Sequence changes in a two-helix minibinder against a Flavobacteriaceae thioredoxin

The target is a thioredoxin from Flavobacteriaceae, and the surface covered by the binder is largely greasy. A helix near the target's N-terminus offers Leu5, Leu8, Ile9, Phe11, Phe12 and Phe19, with Met1 at its tip. Beside it lies a second patch, built from Val62, Pro63 and Phe66 on another helix and from Tyr134 and Arg136 in a loop. Charged and polar groups, among them Lys4, Glu22, Thr25, Arg65 and Lys69, surround these hydrophobic areas. The binder is a 93-residue minibinder that lays two long helices across this surface. All structures are predicted, and each effect comes from comparing a prediction model's interface scores, not from an experiment.

Target sequence: MYQKLLILIIFFSSTCLGFSQEKSTDELTELVEWVYNVDEGIKLGEKADKDVIIYFGMKKCVPCRFIKKYAFVTEEFKEYSKKFVMVKIYDDLDKENTENQEYVKKYREIYGIESVPTMVLLKRNGEQDSFFTYVRKPDDLINQIEEYYN

Starting binder sequence, the first parent sequence: GPEGEGEGGEERRFEEAKRALMEEDMKDFMKEATSLTTTFISLMKEVLEDVKKEASPEEAKAIVSLLILMAILFVLALLKKYINILKDFEDPQ

Co-folded model of the target and the binder:
Amino acid sequence: MYQKLLILIIFFSSTCLGFSQEKSTDELTELVEWVYNVDEGIKLGEKADKDVIIYFGMKKCVPCRFIKKYAFVTEEFKEYSKKFVMVKIYDDLDKENTENQEYVKKYREIYGIESVPTMVLLKRNGEQDSFFTYVRKPDDLINQIEEYYN
Amino acid sequence: GPEGEGEGGEERRFEEAKRALMEEDMKDFMKEATSLTTTFISLMKEVLEDVKKEASPEEAKAIVSLLILMAILFVLALLKKYINILKDFEDPQ
């Protein structure tokens, strides 16, 4: 009796604790070391001799959630992203956050961003590329970026 | 390359990707939920059989009350996971 009850309690606790700690993608913590200012990111890239990747994202953007879920919250992409200076331009859709809204508008205009999510690659040789992206599995973003280096 | 690919083409690919991801996440949830529910019911049945054979009236009352509470909490935990999946696919407002 009590041994079977103990087994049931362990199973129940393990299951419910797992579900209780499970979070939606919005609540997950990103592991990428982000720079939030483009000019600072470019200067860091020059100093460290690294290419710069500028990620344009937006709140309530489903493909942005998937890039977060499959790349930005993973150790694999964190390690990969160390090859670059990672800059984030994120529209929080908060009209009262006027500083961020102006910042997002400015850099979307500078880089000609019409849709999100978009990656802009600023290479050390002066080449600039950009692509609209979405991901469905962990290595999709890495493979997409790597196509610009082969 | 074809810089002229229309915004309608990318929107279609985005919607197709969204639908496929939702279907896969929901399929995985249903498979997991079925497995966990089956295991939970099986373990509860084993406890209830022992309660019928061994428990005093006071023990039976306490254990059955605990099982009912655990069943309610188990269903709520499954619902929370289901809701979190739906949140990942909720359109921006």

Step 1. Four mutations enter together: p.Ala17Arg, p.Phe40Gln, p.Glu54Arg and p.Asn84Asp. In the parent sequence, binder Ala17 touches the target's Tyr134, and Phe40 sits against Leu8, Phe11 and Phe12. Glu54 lies on Met1 near the end of the first helix, while the side chain of Asn84, on the second helix, hydrogen-bonds to the backbone of Glu22. The variant scores below the parent sequence, which is kept. The model does not place the new side chains reliably enough for their contacts to be read. One plausible contributor is Gln40, whose polar amide suits a cluster of leucine and phenylalanine poorly, but the four effects cannot be separated.

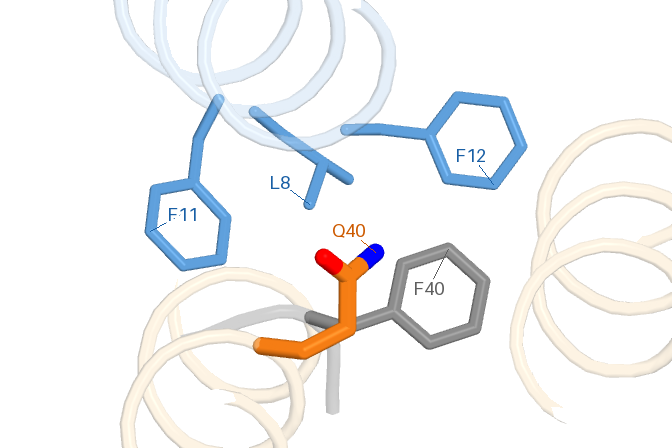
Close-up of p.Phe40Gln, with the old side chain in gray, the new one in orange and the target's Leu8, Phe11 and Phe12 in blue. Only one of the repeated predictions is pictured each time, with dashes for its possible hydrogen bonds; a bond that most other predictions lack is treated as absent in the text.

Step 2. The next pair is p.Phe40Met and p.Glu54Lys. Phe40 again starts from its contacts with the target's Leu8, Phe11 and Phe12, and Glu54 from its place on Met1. The pair scores level with the parent sequence, which therefore stays unchanged. Met40 still covers Phe11 and Phe12 but no longer reaches Leu8, and Lys54 remains on Met1. Elsewhere, the side chain of binder Asp88 loses its hydrogen bond to the backbone of Thr25. Methionine is hydrophobic like phenylalanine, which probably explains why the site accepts the exchange.

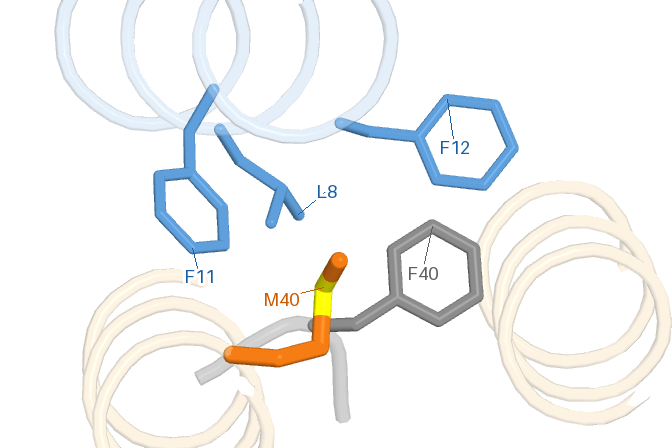
Close-up of p.Phe40Met beside the target's Leu8, Phe11 and Phe12.

Step 3. Here p.Phe14Gln is combined with p.Asp88Glu. Phe14, near the start of the first helix, rests on the target's Pro63. Asp88, near the end of the second, hydrogen-bonds through its side chain to Thr25 and to that residue's backbone, while its own backbone bonds to Arg65. The double mutant scores far above the parent sequence and replaces it. Gln14 now contacts Val116 and hydrogen-bonds to its backbone. Glu88 keeps a bond to Thr25 and the backbone bond to Arg65, gives up the one to the backbone of Thr25, and gains contact with Phe66. Binder Ala20 also meets Tyr134 and Leu36 meets Thr15, whereas Asp25 loses its salt bridge to Lys69 and Phe74 its contact with Thr15. The polar Gln14 can make a hydrogen bond that phenylalanine's side chain cannot, which may be part of the gain; the share of each mutation is unknown.

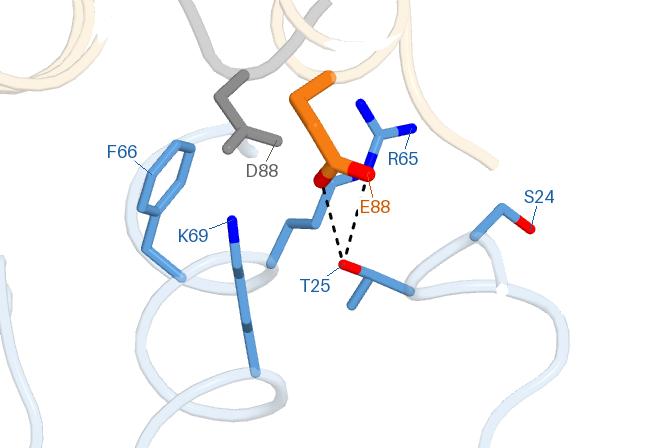
Close-up of p.Asp88Glu with the target's Ser24, Thr25, Arg65, Phe66 and Lys69.

Step 4. Two small enlargements follow, p.Ala17Val and p.Phe89Tyr. In the new parent sequence, Ala17 touches the target's Pro63, Phe132 and Tyr134, and Phe89 lies against Val62 and Phe66. Together the mutations score below the parent sequence and are dropped. Both new residues keep every one of those contacts. Glu10 gains a hydrogen bond to the backbone of Val116, Asp25 a salt bridge to Arg136, and Glu88 a hydrogen bond to the backbone of Thr25, while Ala20 leaves Tyr134 and Leu36 leaves Thr15. This balance does not explain the lower score.

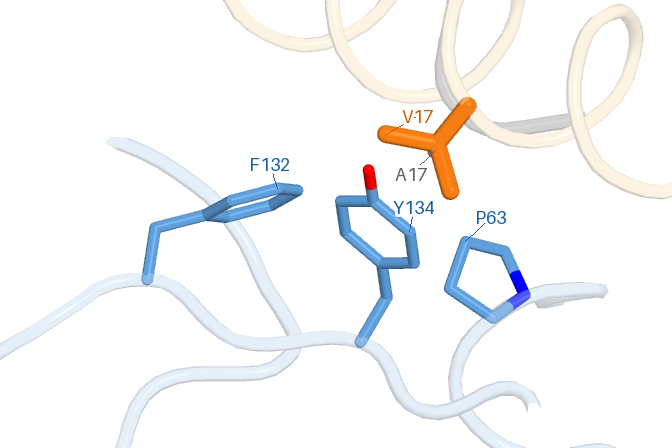
Close-up of p.Ala17Val with the target's Pro63, Phe132 and Tyr134.

Step 5. The mutations p.Glu10Asn and p.Glu59Arg each remove a negative charge from the binder. Glu10 forms a salt bridge with the target's Arg108 and touches Ser115; Glu59, at the other end of the interface, hydrogen-bonds to Tyr2. The score hardly moves, and the parent sequence stands. Asn10 loses the salt bridge but keeps Ser115 and hydrogen-bonds to the backbone of Val116, an exchange that may leave the balance even. Arg59 makes only slight contact with Met1 and Tyr2, and Gln14 additionally reaches Pro63.

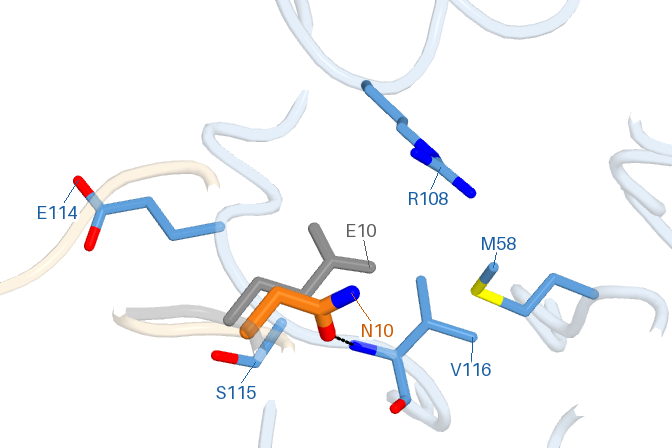
Close-up of p.Glu10Asn with the target's Met58, Arg108, Glu114, Ser115 and Val116.

Step 6. On the second helix, p.Ala71Ser is paired with p.Glu88Asp. Ala71 has no steady contact with the target, whereas Glu88 bonds to Thr25 and, through its backbone, to Arg65, and also touches Phe66. This variant is a match for the parent sequence, and nothing is carried forward. Ser71 remains without a partner. Asp88 keeps all of the glutamate's contacts and adds a salt bridge to Lys69; Asp25 pairs with Arg136, and Leu36 loses Thr15. Since both residues at position 88 are acids, their similar behaviour is unsurprising.

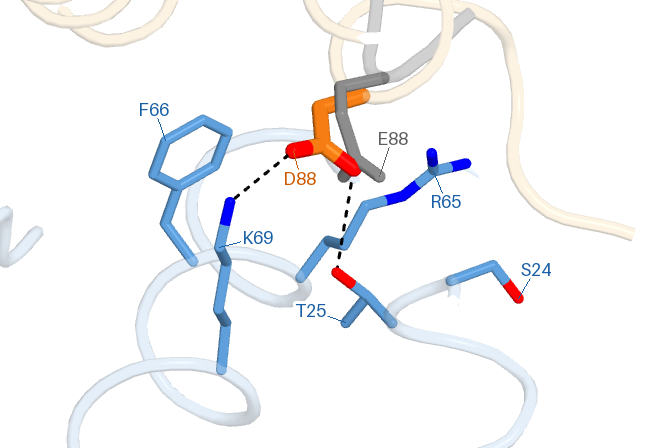
Close-up of p.Glu88Asp with the target's Ser24, Thr25, Arg65, Phe66 and Lys69.

Step 7. Two aromatic side chains are introduced on the first helix, p.Gln14Tyr and p.Leu21Phe. Gln14 holds the backbone of the target's Val116, and Leu21 nestles among Pro63, Phe66, Tyr134 and Arg136. The pair scores far below the parent sequence and is rejected. Tyr14 turns to Pro63 and Phe132 and gives up the hydrogen bond. Phe21 keeps Phe66 and Arg136 and meets Val135, but loses Pro63 and Tyr134. Nearby, Glu10 drops its salt bridge to Arg108, and Ala17 its contacts with Pro63 and Phe132. The larger rings may be too bulky for this closely filled region.

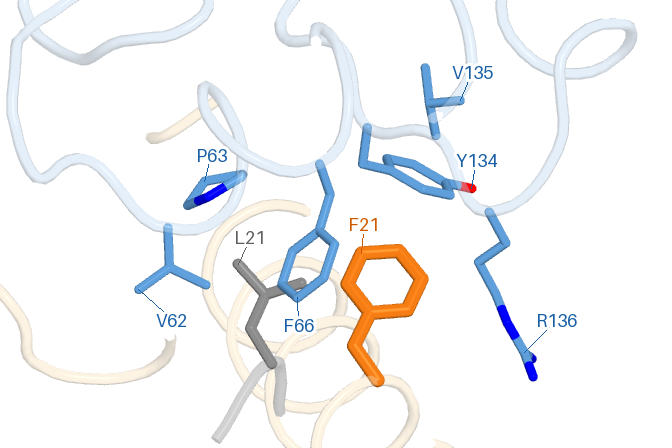
Close-up of p.Leu21Phe with the target's Val62, Pro63, Phe66, Tyr134, Val135 and Arg136.

Step 8. In p.Leu43Val and p.Leu78Ala, two leucines become smaller. Leu43 covers the target's Leu8 and Phe11 from the first helix, and Leu78 covers Phe19 from the second. The result lies far below the parent sequence, which is retained. Val43 still meets Leu8 but not Phe11, and Ala78 stays in touch with Phe19, while Phe74 gains Thr15. A likely reason is that less hydrophobic surface is buried, though either mutation could carry most of the loss.

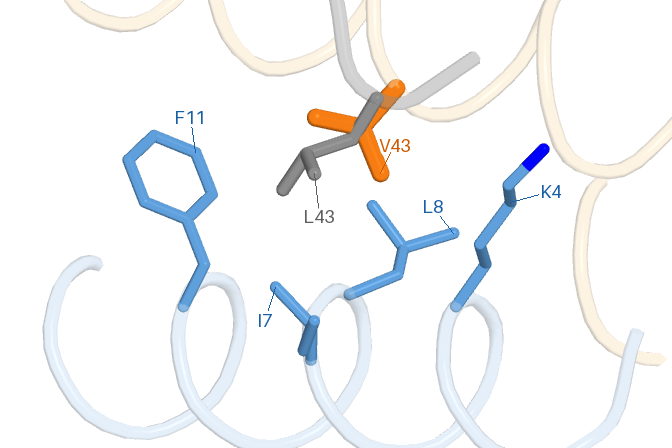
Close-up of p.Leu43Val with the target's Lys4, Ile7, Leu8 and Phe11.

Step 9. The mutation p.Phe40Met returns, now alongside p.Asp25Ala. Asp25 leans on the target's Phe66, and Phe40 touches Leu8 and Phe11 in this parent sequence. The combination scores above the parent sequence and takes its place. Ala25 has no steady contact, while Met40 covers Leu8, Phe11 and Phe12. The side chains of Glu10 and Glu88 gain hydrogen bonds to the backbones of Val116 and Thr25. Removing a charge from beside the hydrophobic Phe66 may help, but the pair does not show which mutation matters more.

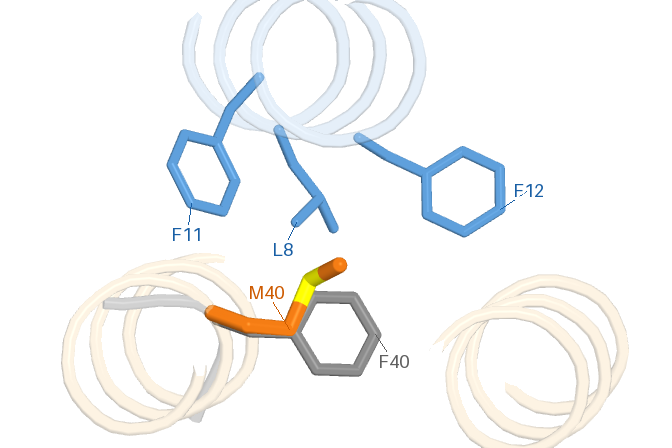
Close-up of p.Phe40Met with the target's Leu8, Phe11 and Phe12.

Step 10. Neither residue changed by p.Arg19Gln and p.Ala71Ser has a steady contact with the target. The score stays where it was, as does the parent sequence. Gln19 and Ser71 find no partner either, which fits the absence of any clear effect.

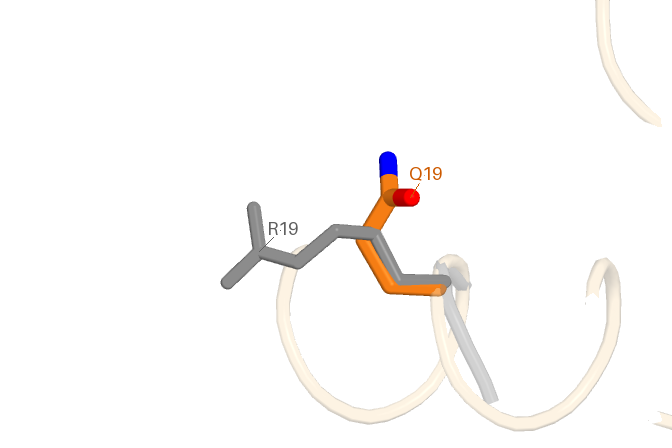
Close-up of p.Arg19Gln, with no target residue close enough to be drawn.

Step 11. The neighbouring mutations p.Met44Gln and p.Lys45Leu lie in the middle of the first helix. Met44 rests on the target's Leu8; Lys45 touches nothing steadily. The parent sequence is equalled but not improved on, so it remains. Gln44 still lies on Leu8 and Leu45 stays without contact, so the interface is little altered at either position.

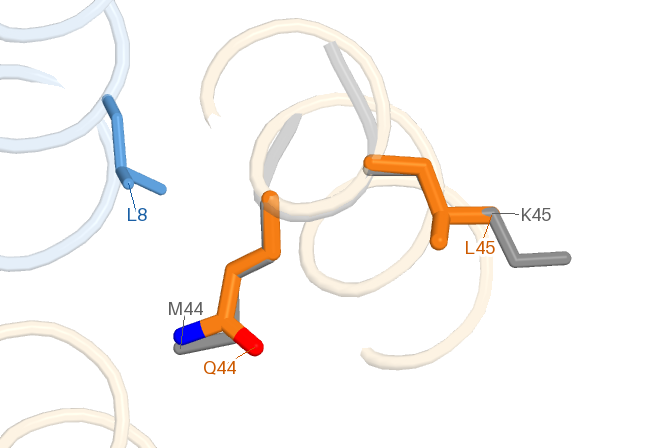
Close-up of p.Met44Gln and p.Lys45Leu with the target's Leu8.

Step 12. Four mutations are combined: p.Gln14Leu, p.Met22Phe, p.Ala77Gln and p.Lys81Gln. Gln14 hydrogen-bonds to the backbone of the target's Val116, and Met22 has no steady contact. Ala77 touches Phe19, as does Lys81, which also forms a salt bridge with Glu22. The set scores below the parent sequence and is discarded. Leu14 moves to Pro63, Phe22 remains without contact, Gln77 adds Cys16, and Gln81 keeps only Phe19. Val47 also loses Leu8. Leucine's side chain cannot hydrogen-bond and glutamine carries no charge, so two polar links disappear, a plausible cause that the combination cannot prove.

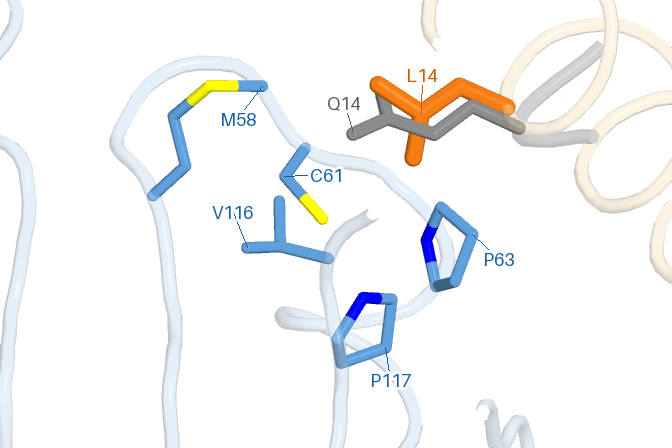
Close-up of p.Gln14Leu with the target's Met58, Cys61, Pro63, Val116 and Pro117.

Step 13. With p.Glu10Asp an acid is shortened, and with p.Ala20Arg a small residue becomes long and charged. Glu10 pairs with the target's Arg108, touches Ser115 and hydrogen-bonds to the backbone of Val116; Ala20 touches Tyr134. No clear difference from the parent sequence emerges, and it is kept. Asp10 retains all three interactions and adds Met58, while Arg20 stays on Tyr134. Arg13 gains Ser115, Gln14 gains Cys61 and Pro63, and Val47 loses Leu8. The preserved negative charge at position 10 probably accounts for its tolerance.

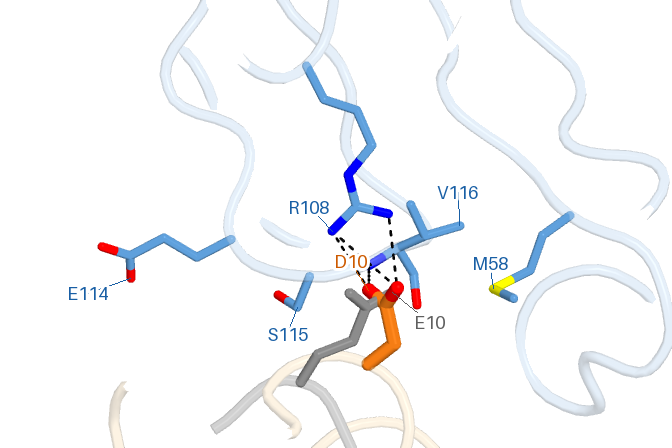
Close-up of p.Glu10Asp with the target's Met58, Arg108, Glu114, Ser115 and Val116.

Step 14. Two earlier exchanges are now run in reverse, as p.Met40Phe and p.Glu88Asp. Met40 covers the target's Leu8, Phe11 and Phe12. Glu88 bonds to Thr25, to its backbone and, through its own backbone, to Arg65, and it touches Phe66. The score is on a par with the parent sequence, which does not change. Phe40 loses Phe12. Asp88 loses the bond to the backbone of Thr25 but touches Arg65 and forms a salt bridge with Lys69. Each site keeps its chemical character, hydrophobic at 40 and acidic at 88, which may be what counts.

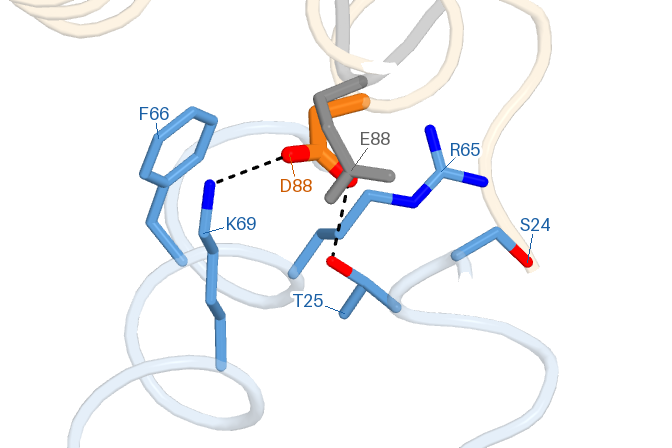
Close-up of p.Glu88Asp with the target's Ser24, Thr25, Arg65, Phe66 and Lys69.

Step 15. The mutations are p.Arg19Gln, p.Glu24Ser, p.Glu32Leu and p.Val75Pro. Glu24 lies on the target's Arg136 and Glu32 just grazes Phe19, while Arg19 and Val75 have no steady contact. This set scores above the parent sequence and becomes the new one. Leu32 now sits firmly against Phe19, Ser24 has only a slight hold on Arg136, and positions 19 and 75 remain without contact. Glu54 gains Met1, Ile63 gains Leu5 and Leu66 gains Ile9, whereas Ala77 and Leu78 let go of Phe19. A hydrophobic leucine suits Phe19 better than a charged glutamate does, so Leu32 may contribute; the contacts do not show what Pro75 does.

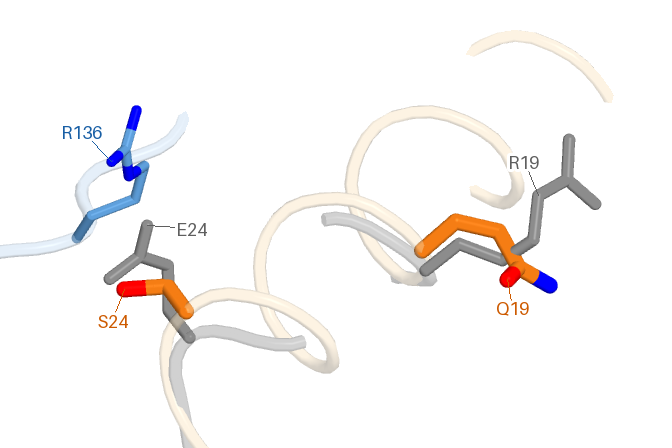
Close-up of p.Glu24Ser and p.Arg19Gln with the target's Arg136.

The sequence from step 15 is the best overall and scores far above the starting design, with a confidently predicted interface. It combines p.Phe14Gln, p.Arg19Gln, p.Glu24Ser, p.Asp25Ala, p.Glu32Leu, p.Phe40Met, p.Val75Pro and p.Asp88Glu.

Final binder sequence: GPEGEGEGGEERRQEEAKQALMESAMKDFMKLATSLTTTMISLMKEVLEDVKKEASPEEAKAIVSLLILMAILFPLALLKKYINILKEFEDPQ

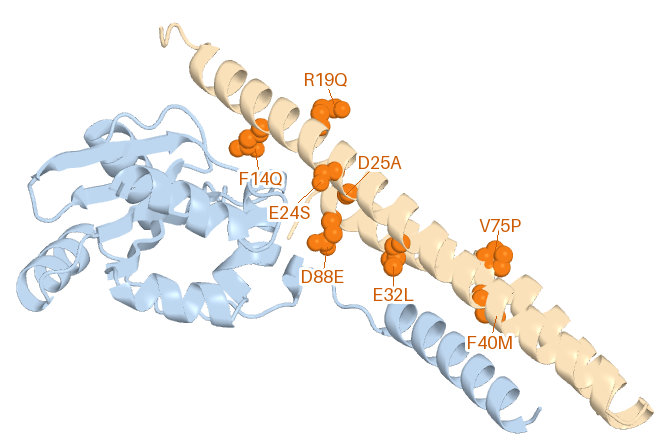
The whole final complex, with the target in pale blue, the binder in pale orange and the side chains that differ from the start as orange spheres.

What this target wants from a binder, as far as the predictions favor anything, is a hydrophobic core with polar contacts placed at its margins. Against the N-terminal helix, binder positions 32, 36, 40, 43, 70, 73 and 74 carry hydrophobic side chains. Position 40 accepts methionine or phenylalanine, while glutamine there appears only in a losing set. Leucine looks preferable at 43 and 78, since shortening both is costly. Around the target's Pro63, Phe66 and Tyr134, the predictions favor leucine at 21 and alanine at 17, where both larger replacements belong to losing combinations. Position 14 favors glutamine, which reaches the backbone of Val116; phenylalanine, tyrosine and leucine all fare worse there, though always with other mutations alongside. At the margins, an acid at 88 serves Thr25 and Arg65, and glutamate and aspartate do about equally well. Lys81 can pair with Glu22, and position 10 can meet Arg108 as an acid, although asparagine is also tolerated. The main things to avoid are polar groups within the leucine and phenylalanine cluster, extra bulk around positions 14, 17 and 21, and trimmed leucines in the core. Because nearly every mutation was tested in company, these remain tendencies to test singly, not rules.